User: The target is a YCII-related domain-containing protein from bacteria: MSVYLYRLIPPRPDFPAGMTPAEGAAMQSHFAYWTGQMNRGSVIVYGPVPDPKGTWGIAVLTVGDEAQARTICAGDPAVTANAGFSFELIAMPHAIVRGDTANAS
The starting binder is a 79-residue minibinder: SERKELIKRLWLIVFIAMQHMGYRFSRILQRAEESGESEEEIEKIKEEKKRYEEAFPKLQELLRKLMEEEEEEEEEEEQ

Co-folded model of the target and the binder:
């Protein structure tokens, strides 16, 4: 298993202030999507990051390879809605994960 | 203004609640299915989830109207 950092970048620095109905619907789908990924075991942690420079979203994935990570991230309803969201995906080849059986010995 | 900043904070609070309620209902449904609850009981949980999900757009619309009112009041005071 490999670890990837997903960073969701909202359309403006003060998001979610001024959130439109379309943006709100996309965010409800986005939350359901990542909850589903967590329940499948593909995600260690996800949620909003209240950065003083502007709130953004994080998910840390544990998946088989980069192609799987890209497929999951490209499927995010926040991205597919074409509402001005973008994302970054960054490999974490040196990540230490709580409960990793390879490192528990 | 202080009122504008409060409205922005309420948007963030509602946004966070959307995520947390979605996760909470996912967990409740998972446990109900694992313990073999009836289809009738599972449907009751889904209806409650739907009621919460329908409230979030209404809360967002209320916050939008409050911000528009605050901006209109500021424009009138500036003339």
């Amino acid at each position: 298993m490999s670890v990837y950092l997903y960073r969701l970048i909202p359309p403006r620095p003060d998001f979610p202030a001024g959130m439109t109905p379309a943006e709100g619907a996309a965010m409800q789908s986005h939350f359901a999507y990542w909850t589903g990924q967590m329940n499948r075991g593909s995600v260690i942690v996800y949620g909003p990051v209240p950065d003083p420079k502007g709130t953004w979203g994080i998910a840390v994935l544990t998946v088989g390879d980069e192609a799987q990570a890209r497929t999951i991230c490209a499927g995010d309803p926040a991205v597919t809605a074409n509402a001005g969201f973008s994302f970054e995906l960054i490999a974490m080849p040196h990540a230490i994960v709580r409960g990793d059986t390879a490192n528990a010995s | 203004s202080e009122r504008k900043e409060l409205i922005k904070r309420l948007w963030l609070i509602v946004f966070i609640a959307m995520q947390h309620m979605g996760y909470r209902f996912s967990r409740i449904l998972q446990r109900a299915e694992e313990s073999g609850e009836s289809e009738e009981e599972i449907e009751k949980i889904k209806e409650e989830k739907k009621r919460y999900e329908e409230a979030f757009p209404k809360l967002q619309e209320l916050l939008r109207k409050l911000m528009e009112e605050e901006e209109e009041e500021e424009e009138e005071e500036e003339q």
Where on the target does the binder sit?

Model: In the modelled complex, two binder helices cover a mostly greasy surface. On the target, that surface comprises the loop from Asp14 to Thr20, helix residues including Met27, Gln28, Phe31, Thr35 and Asn39, and a strand edge at Tyr46 to Pro48. Binder helix 1 makes most of the contacts, with Trp11, Leu12, Phe15 and Met18 among its residues there; helix 2 adds Gln60 against target Met19. Nothing discussed here has been made or tested in a lab: structures and binding effects alike are computed.

User: Take Leu12→Trp, on helix 1. Is predicted binding gained or reduced?

Model: Gained, plainly, in the prediction, and the mutation becomes part of the running best. Leu12 touches only target Pro16. Trp12 keeps that contact and adds Pro48, Pro50 and Thr55. As the only change, it earns the credit, probably because a large aromatic surface suits a patch rich in prolines.

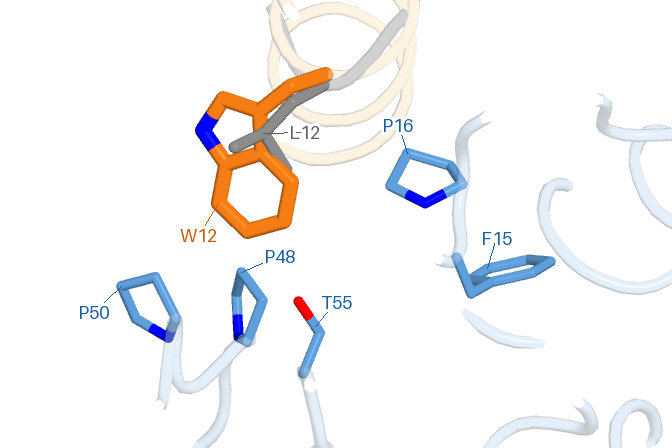
Leu12→Trp, with the old side chain in gray, the new one in orange and target Phe15, Pro16, Pro48, Pro50 and Thr55 in blue. In every panel, a dashed line is a polar contact in that particular model; the discussion ignores those that don't recur across predictions.

User: Next, Lys8→Thr and Arg27→Glu on helix 1, with Glu53→Arg on helix 2. What happens to predicted affinity for the target?

Model: Affinity falls sharply in the model, so the running best stays as it is. Before the change, Lys8 lies on target Ala17, while Arg27 and Glu53 only graze Asn39 and Gln28. Afterwards the prediction settles on no reliable placement for any of the three. Such modest contacts don't explain so large a loss, and the trio can't be separated.

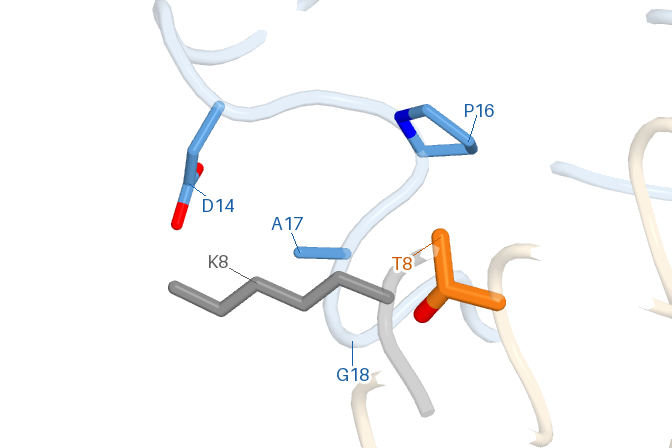
Lys8→Thr, shown with target Asp14, Pro16, Ala17 and Gly18.

User: Quick sanity check on Gln19→Lys with Glu53→Asn: predicted gain, loss or wash?

Model: Loss, and a large one by prediction; neither mutation is kept. Gln19 rests on target Phe31 in the running best, and Glu53 lightly touches Gln28. The variant has no dependable pose for either residue. A charged lysine beside an aromatic ring may be a poor trade, but this pair alone can't show which mutation does the harm.

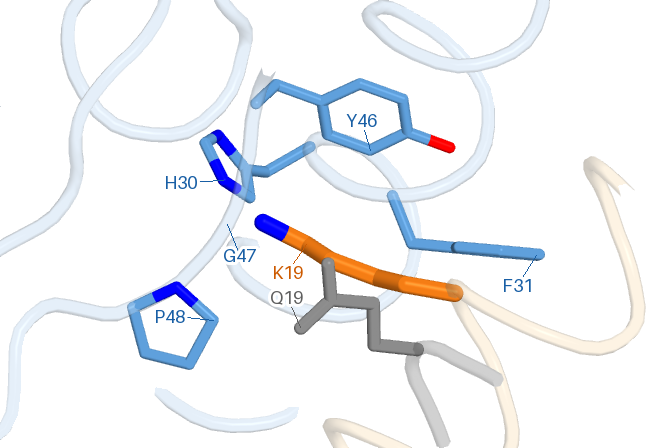
Gln19→Lys, shown with target His30, Phe31, Tyr46, Gly47 and Pro48.

User: Where does the variant with Trp12→Glu, Gln30→Phe and Gln60→Glu stand relative to the running best in predicted binding?

Model: Far behind the reference, so Trp12 stays. Glu12 still meets target Pro16 but loses Pro48, Pro50 and Thr55. Phe30 gains a contact with Asn39, and Glu60 keeps Gln60's contact with Met19. The likeliest weak point is a small, charged side chain where a broad aromatic had covered the prolines, though three mutations arrive together.

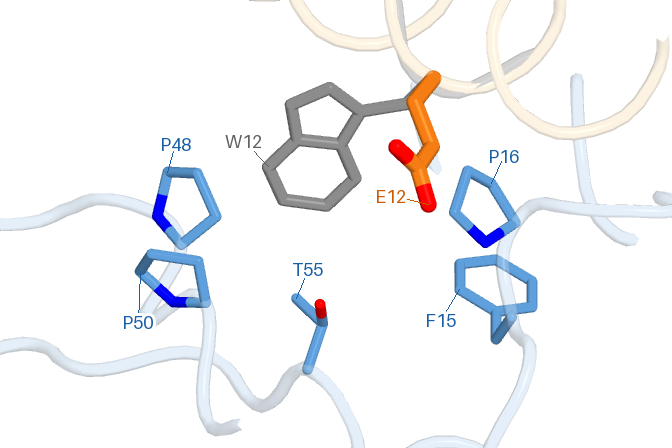
Trp12→Glu, shown with target Phe15, Pro16, Pro48, Pro50 and Thr55.

User: Now Phe15→Tyr and Gln19→Glu on helix 1, plus Glu53→Lys on helix 2. Is predicted binding gained or reduced?

Model: Reduced, by a wide margin in the prediction, and the running best is unchanged. Binder Phe15 is a hub, touching target Phe15, Pro16, Met19, Met27, Phe31 and Pro48. None of the three new side chains has a trustworthy position. Tyrosine's added hydroxyl may be unwelcome among those greasy neighbors, but Glu19 and Lys53 could share the blame.

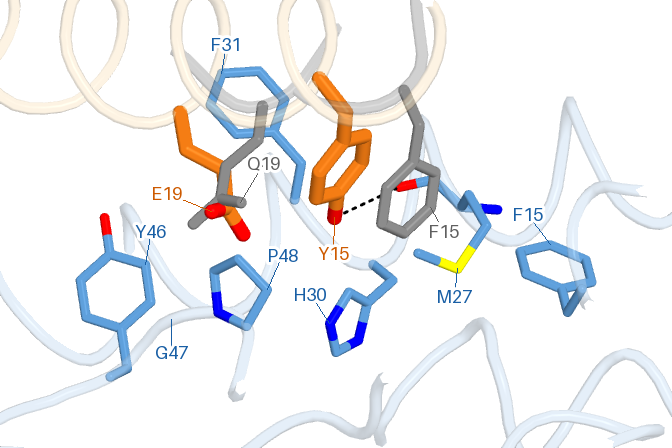
Phe15→Tyr and Gln19→Glu, shown with target Phe15, Met27, His30, Phe31, Tyr46, Gly47 and Pro48.

User: What happens to predicted affinity with Phe15→Glu, Phe56→Val and Gln60→Lys?

Model: Affinity falls steeply in the model, and nothing is carried forward. The same Phe15 hub is replaced by a charged residue; on helix 2, Phe56 had only grazed target Gln28, while Gln60 had rested on Met19. No confident placement survives for the replacements. Putting a negative charge into a hydrophobic cluster is a plausible cause, although the other two mutations aren't ruled out.

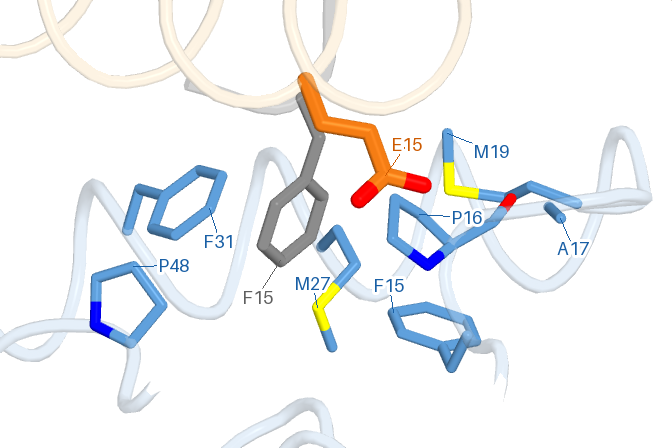
Phe15→Glu, laid onto the earlier design's pose, with target Phe15, Pro16, Ala17, Met19, Met27, Phe31 and Pro48.

User: Quick check on Arg64→Glu alone, on helix 2: predicted gain, loss or wash?

Model: Wash. The prediction barely separates the two, and Arg64 is retained. In this running best, Arg64 has no steady contact with the target, and neither does Glu64. With no contact to lose, even a reversed charge apparently matters little here.

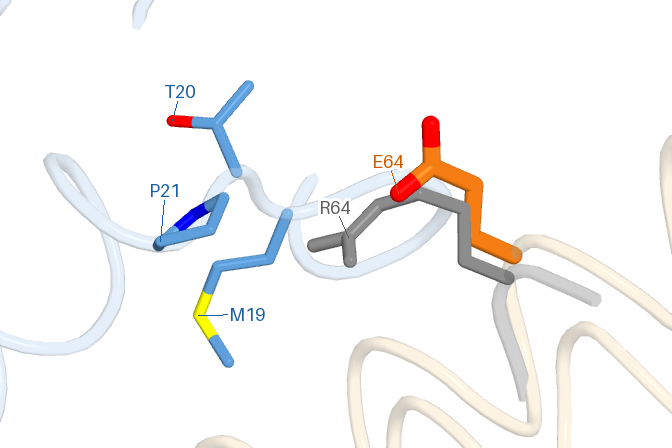
Arg64→Glu, shown with target Met19, Thr20 and Pro21.

User: Where does Trp11→Ser with Gly22→Ile, both on helix 1, stand against the running best in predicted binding?

Model: Ahead of the reference, plainly, and both mutations are carried forward. Trp11 had covered target Pro16, Ala17, Gly18 and Met19; Ser11 only skims the first two. Gly22 had touched nothing steadily, whereas Ile22 reaches Gln28, Phe31 and Ala32. Binder Ile16 also gains Pro48, and Arg64 gains Gly18. The new greasy contact at 22 may outweigh what is lost at 11, but neither mutation is isolated.

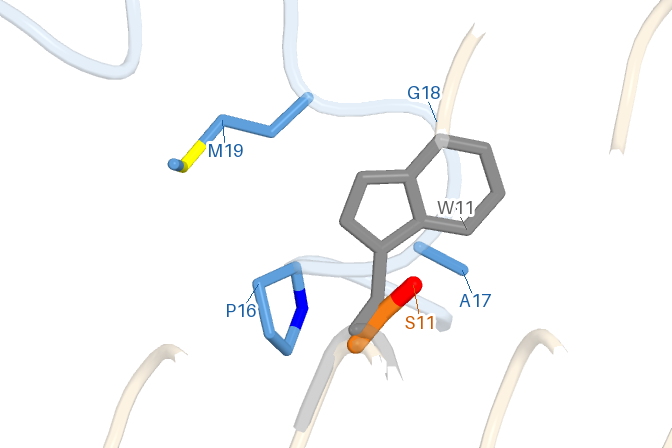
Trp11→Ser, shown with target Pro16, Ala17, Gly18 and Met19.

User: On that new running best, try Phe15→Val, Gln19→Asn and Arg64→Phe. Is predicted binding gained or reduced?

Model: Reduced, heavily, according to the prediction; the running best stands. Val15 keeps target Pro16, Met19 and Phe31 but loses Phe15 and Met27. Asn19 still touches Phe31. Arg64 had met Gly18, Met19 and Thr20, while Phe64 meets Thr20 and Pro21. Trp12 also loses Pro50, and Ile16 loses Pro48. Valine is probably too small to fill phenylalanine's place, though it isn't tested alone.

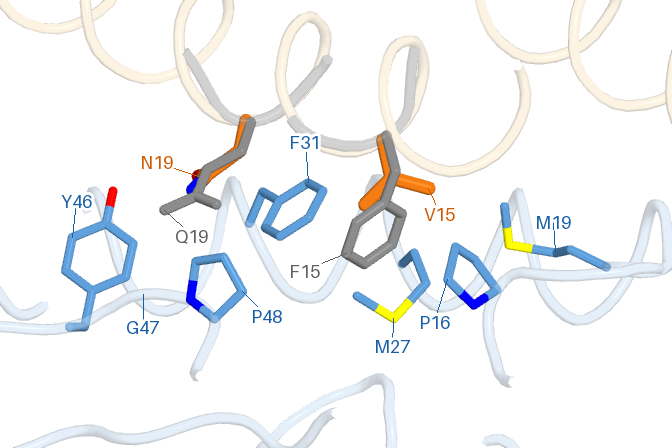
Phe15→Val and Gln19→Asn, shown with target Pro16, Met19, Met27, Phe31, Tyr46, Gly47 and Pro48.

User: What happens to predicted affinity with Ser26→His and Gln60→Tyr?

Model: Affinity holds about steady in the model, so the running best is kept. His26 preserves Ser26's hydrogen bond to target Asn39 and adds contact with Thr35. Tyr60 stays on Met19, as Gln60 did. Elsewhere, Ile16 loses Pro48. The extra bulk seems to bring no net advantage.

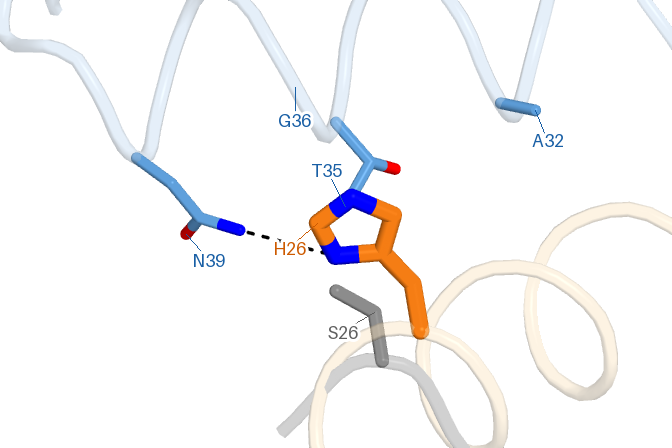
Ser26→His, shown with target Ala32, Thr35, Gly36 and Asn39.

User: Quick check on Ile16→Lys plus Arg64→Ser: predicted gain, loss or wash?

Model: Loss, a plain one by prediction, and neither is adopted. Ile16 had touched target Pro48; Lys16 finds no steady partner. Ser64 keeps Gly18 but gives up Arg64's contacts with Met19 and Thr20, while Gln19 picks up Pro48. Less surface covered at both positions could account for the drop, without showing which matters more.

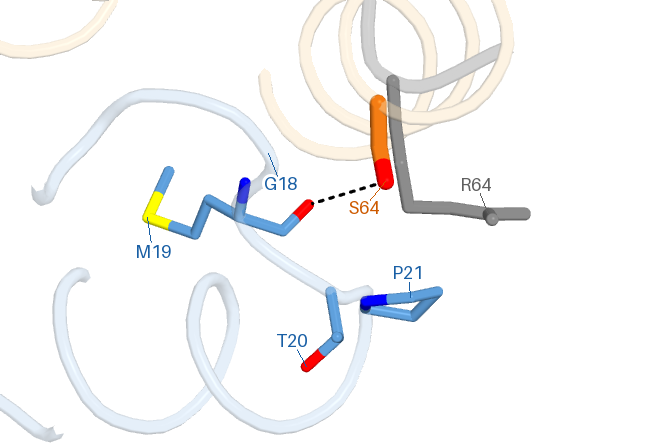
Arg64→Ser, shown with target Gly18, Met19, Thr20 and Pro21.

User: Where does Phe15→Val, Ile16→Val and Glu61→Thr stand relative to the running best in predicted binding?

Model: Behind the reference, plainly, so all three are dropped. Val15 again loses target Phe15 and Met27 while holding Pro16, Met19 and Phe31. Val16 loses Pro48, and Thr61 loses Glu61's faint touch on Pro21; Ser11 gains Pro16. The smaller side chain at 15 is again a reasonable suspect, not a proven one.

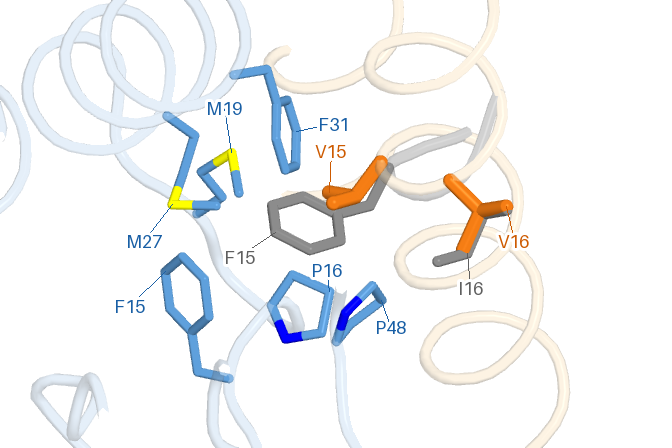
Phe15→Val and Ile16→Val, shown with target Phe15, Pro16, Met19, Met27, Phe31 and Pro48.

User: Now Gln19→Tyr with Gln30→Leu, both on helix 1. Is predicted binding gained or reduced?

Model: Neither; it's about unchanged in the prediction, and the running best stays. Yet Tyr19 looks busy: it keeps target Phe31, adds Tyr46, Gly47 and Pro48, and its side chain hydrogen-bonds to Tyr46's backbone. Leu30 firms up a slight contact with Asn39, while Ile16 loses Pro48. The contacts don't explain why so much added surface yields nothing.

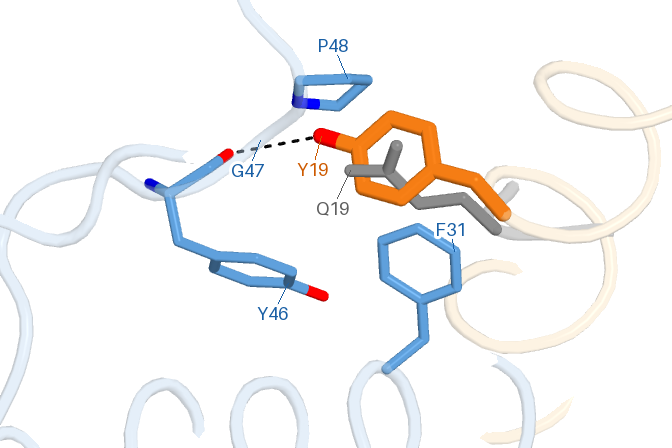
Gln19→Tyr, shown with target Phe31, Tyr46, Gly47 and Pro48.

User: What happens to predicted affinity when Gln19→Met and Glu53→Asn go in together?

Model: Affinity rises plainly in the model, and both become part of the running best. Met19 keeps target Phe31 and adds Pro48. Asn53 replaces Glu53's light touch with a hydrogen bond from its own backbone to Gln28. An uncharged, greasy side chain fits between Phe31 and Pro48, a likely contributor. Asn53 also appeared beside Lys19 in a much weaker candidate, so it doesn't guarantee a gain.

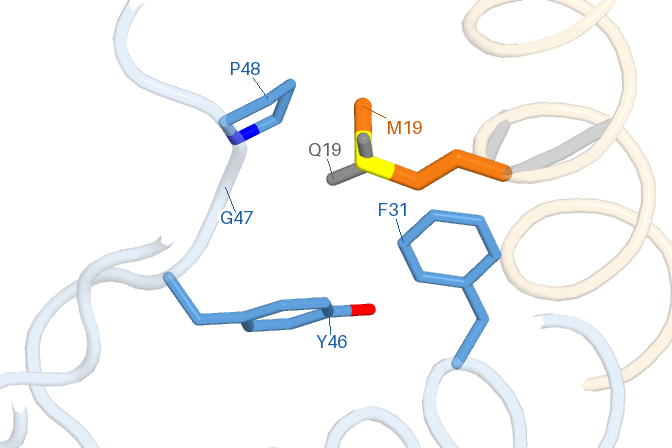
Gln19→Met, shown with target Phe31, Tyr46, Gly47 and Pro48.

User: Quick check on Glu61→Ala alone, on helix 2: predicted gain, loss or wash?

Model: Wash, by prediction, and Glu61 stays. Its faint touch on target Pro21 disappears with Ala61. Nearby, Arg64 trades its packing on Met19 for a side-chain hydrogen bond to that residue's backbone. Glu61 evidently contributes little in the model.

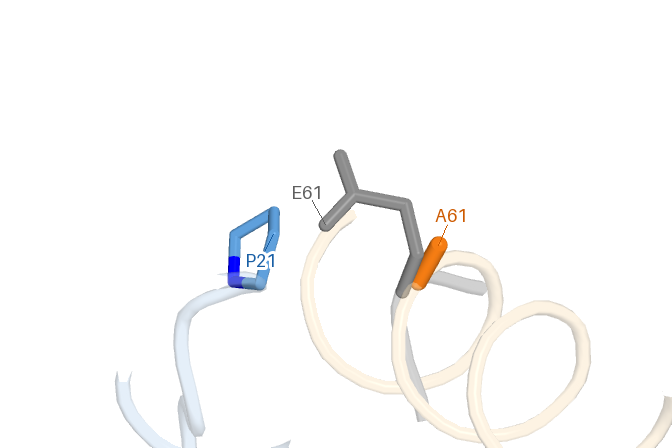
Glu61→Ala, shown with target Pro21.

User: Where does Ile16→Val, Met67→Leu and Glu71→Arg stand against the running best in predicted binding?

Model: Ahead of the reference, plainly, and all three are carried forward. Val16 merely grazes target Pro48, as Ile16 now does. On helix 2, Leu67 turns Met67's slight touch on Ala17 into firm contact, and Arg71 forms a salt bridge with Asp14, where Glu71 had no steady partner. Lys8 gains a salt bridge to Asp14 too. Positive charge facing an acidic residue is a sensible explanation, but the three aren't separated.

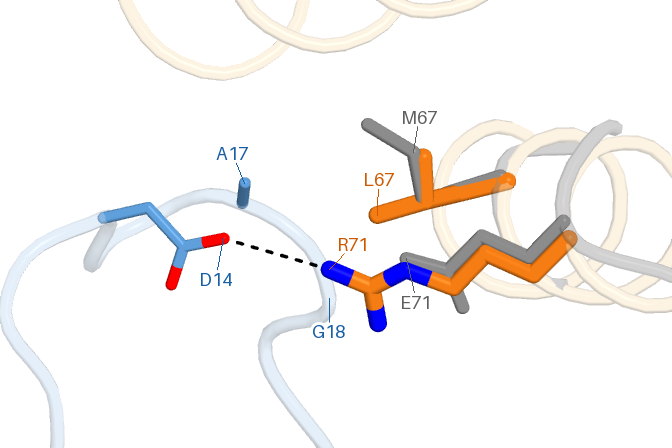
Met67→Leu and Glu71→Arg, shown with target Asp14, Ala17 and Gly18.

User: On this running best, Ser26→Glu and Gln30→Tyr: is predicted binding gained or reduced?

Model: Neither, to any clear degree; the prediction is about level and the running best remains. Glu26 gives up Ser26's hydrogen bond to target Asn39 but lies against Ala32 and Thr35. Tyr30 makes firmer contact with Asn39 than Gln30 did. These exchanges may simply offset one another.

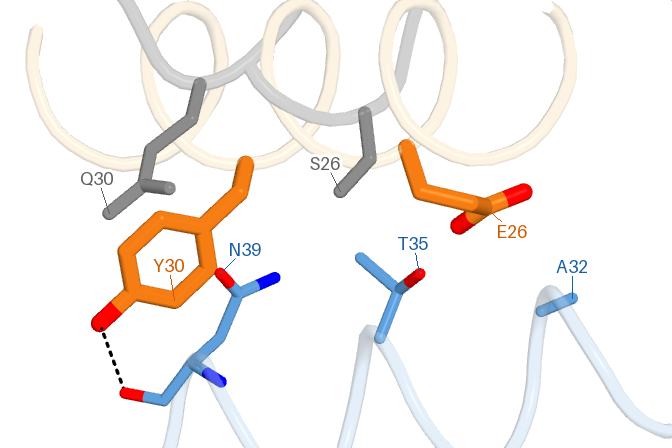
Ser26→Glu and Gln30→Tyr, shown with target Ala32, Thr35 and Asn39.

User: And Pro57→Met with Leu67→Ala, both on helix 2: what happens to predicted affinity?

Model: Affinity falls plainly in the model, so both are rejected. Met57 keeps target Gln28 and adds Pro21 and Gly24, but Ala67 loses Leu67's contact with Ala17. Lys8 also loses Ala17 and its salt bridge to Asp14, and Met18 loses Met27. Alanine is probably too short to hold the contact at 67, though Met57 may contribute to the loss.

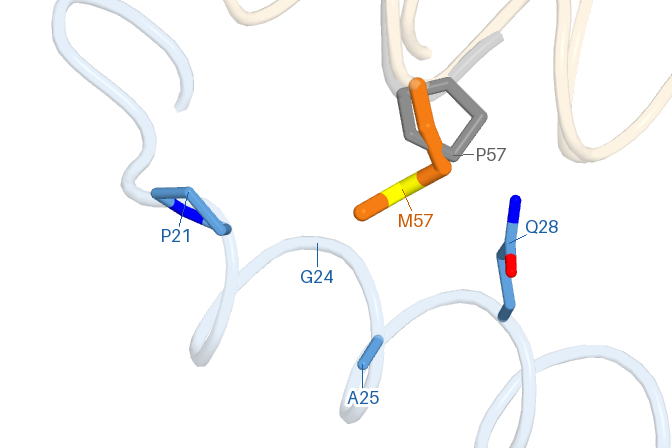
Pro57→Met, shown with target Pro21, Gly24, Ala25 and Gln28.

User: Which design finishes as the overall best?

Model: The one that brought in Val16, Leu67 and Arg71, on top of Ser11, Trp12, Met19, Ile22 and Asn53. Its predicted improvement over the start is large.
Final binder: SERKELIKRLSWIVFVAMMHMIYRFSRILQRAEESGESEEEIEKIKEEKKRYNEAFPKLQELLRKLLEEEREEEEEEEQ

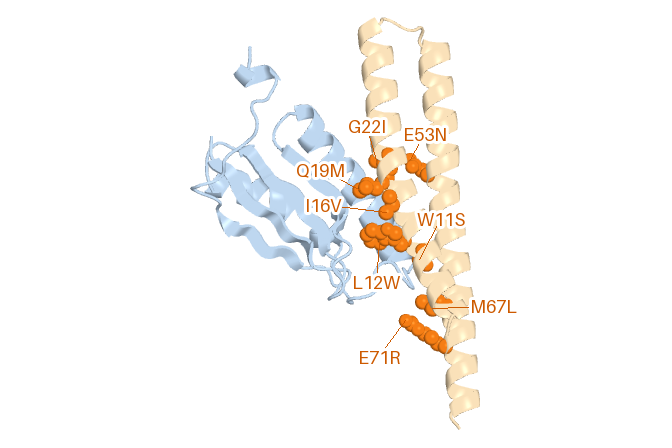
The whole final complex, with the target in pale blue, the binder in pale orange and the side chains that differ from the start as orange spheres.

User: So what does this target want from a binder?

Model: The predictions favor a greasy helix 1 with well-placed charge at the edge. Position 12 wants a broad aromatic: Trp12 over target Pro16, Pro48, Pro50 and Thr55 is the clearest lesson, since that gain came from a single mutation. Keep Phe at 15, in the pocket lined by target Phe15, Pro16, Met19, Met27 and Phe31; every candidate with Tyr, Glu or Val there fell, though always with companions. At 19, uncharged Met looks best, against Phe31 and Pro48; Tyr was neutral, and the candidates with Lys, Glu or Asn did much worse. Ile22 over Gln28, Phe31 and Ala32 is promising but was never isolated.

On helix 2, favor Leu over Ala at 67, against Ala17, and Arg at 71, near Asp14, with Lys8 kept as a second positive partner; these too rest on combined mutations. Positions 26 and 61 look tolerant, so they are poor places to seek large gains. Above all, avoid putting charge into the greasy center or shrinking the side chains that fill it, and don't assume that more contacts mean stronger predicted binding: Tyr19 added several without a gain.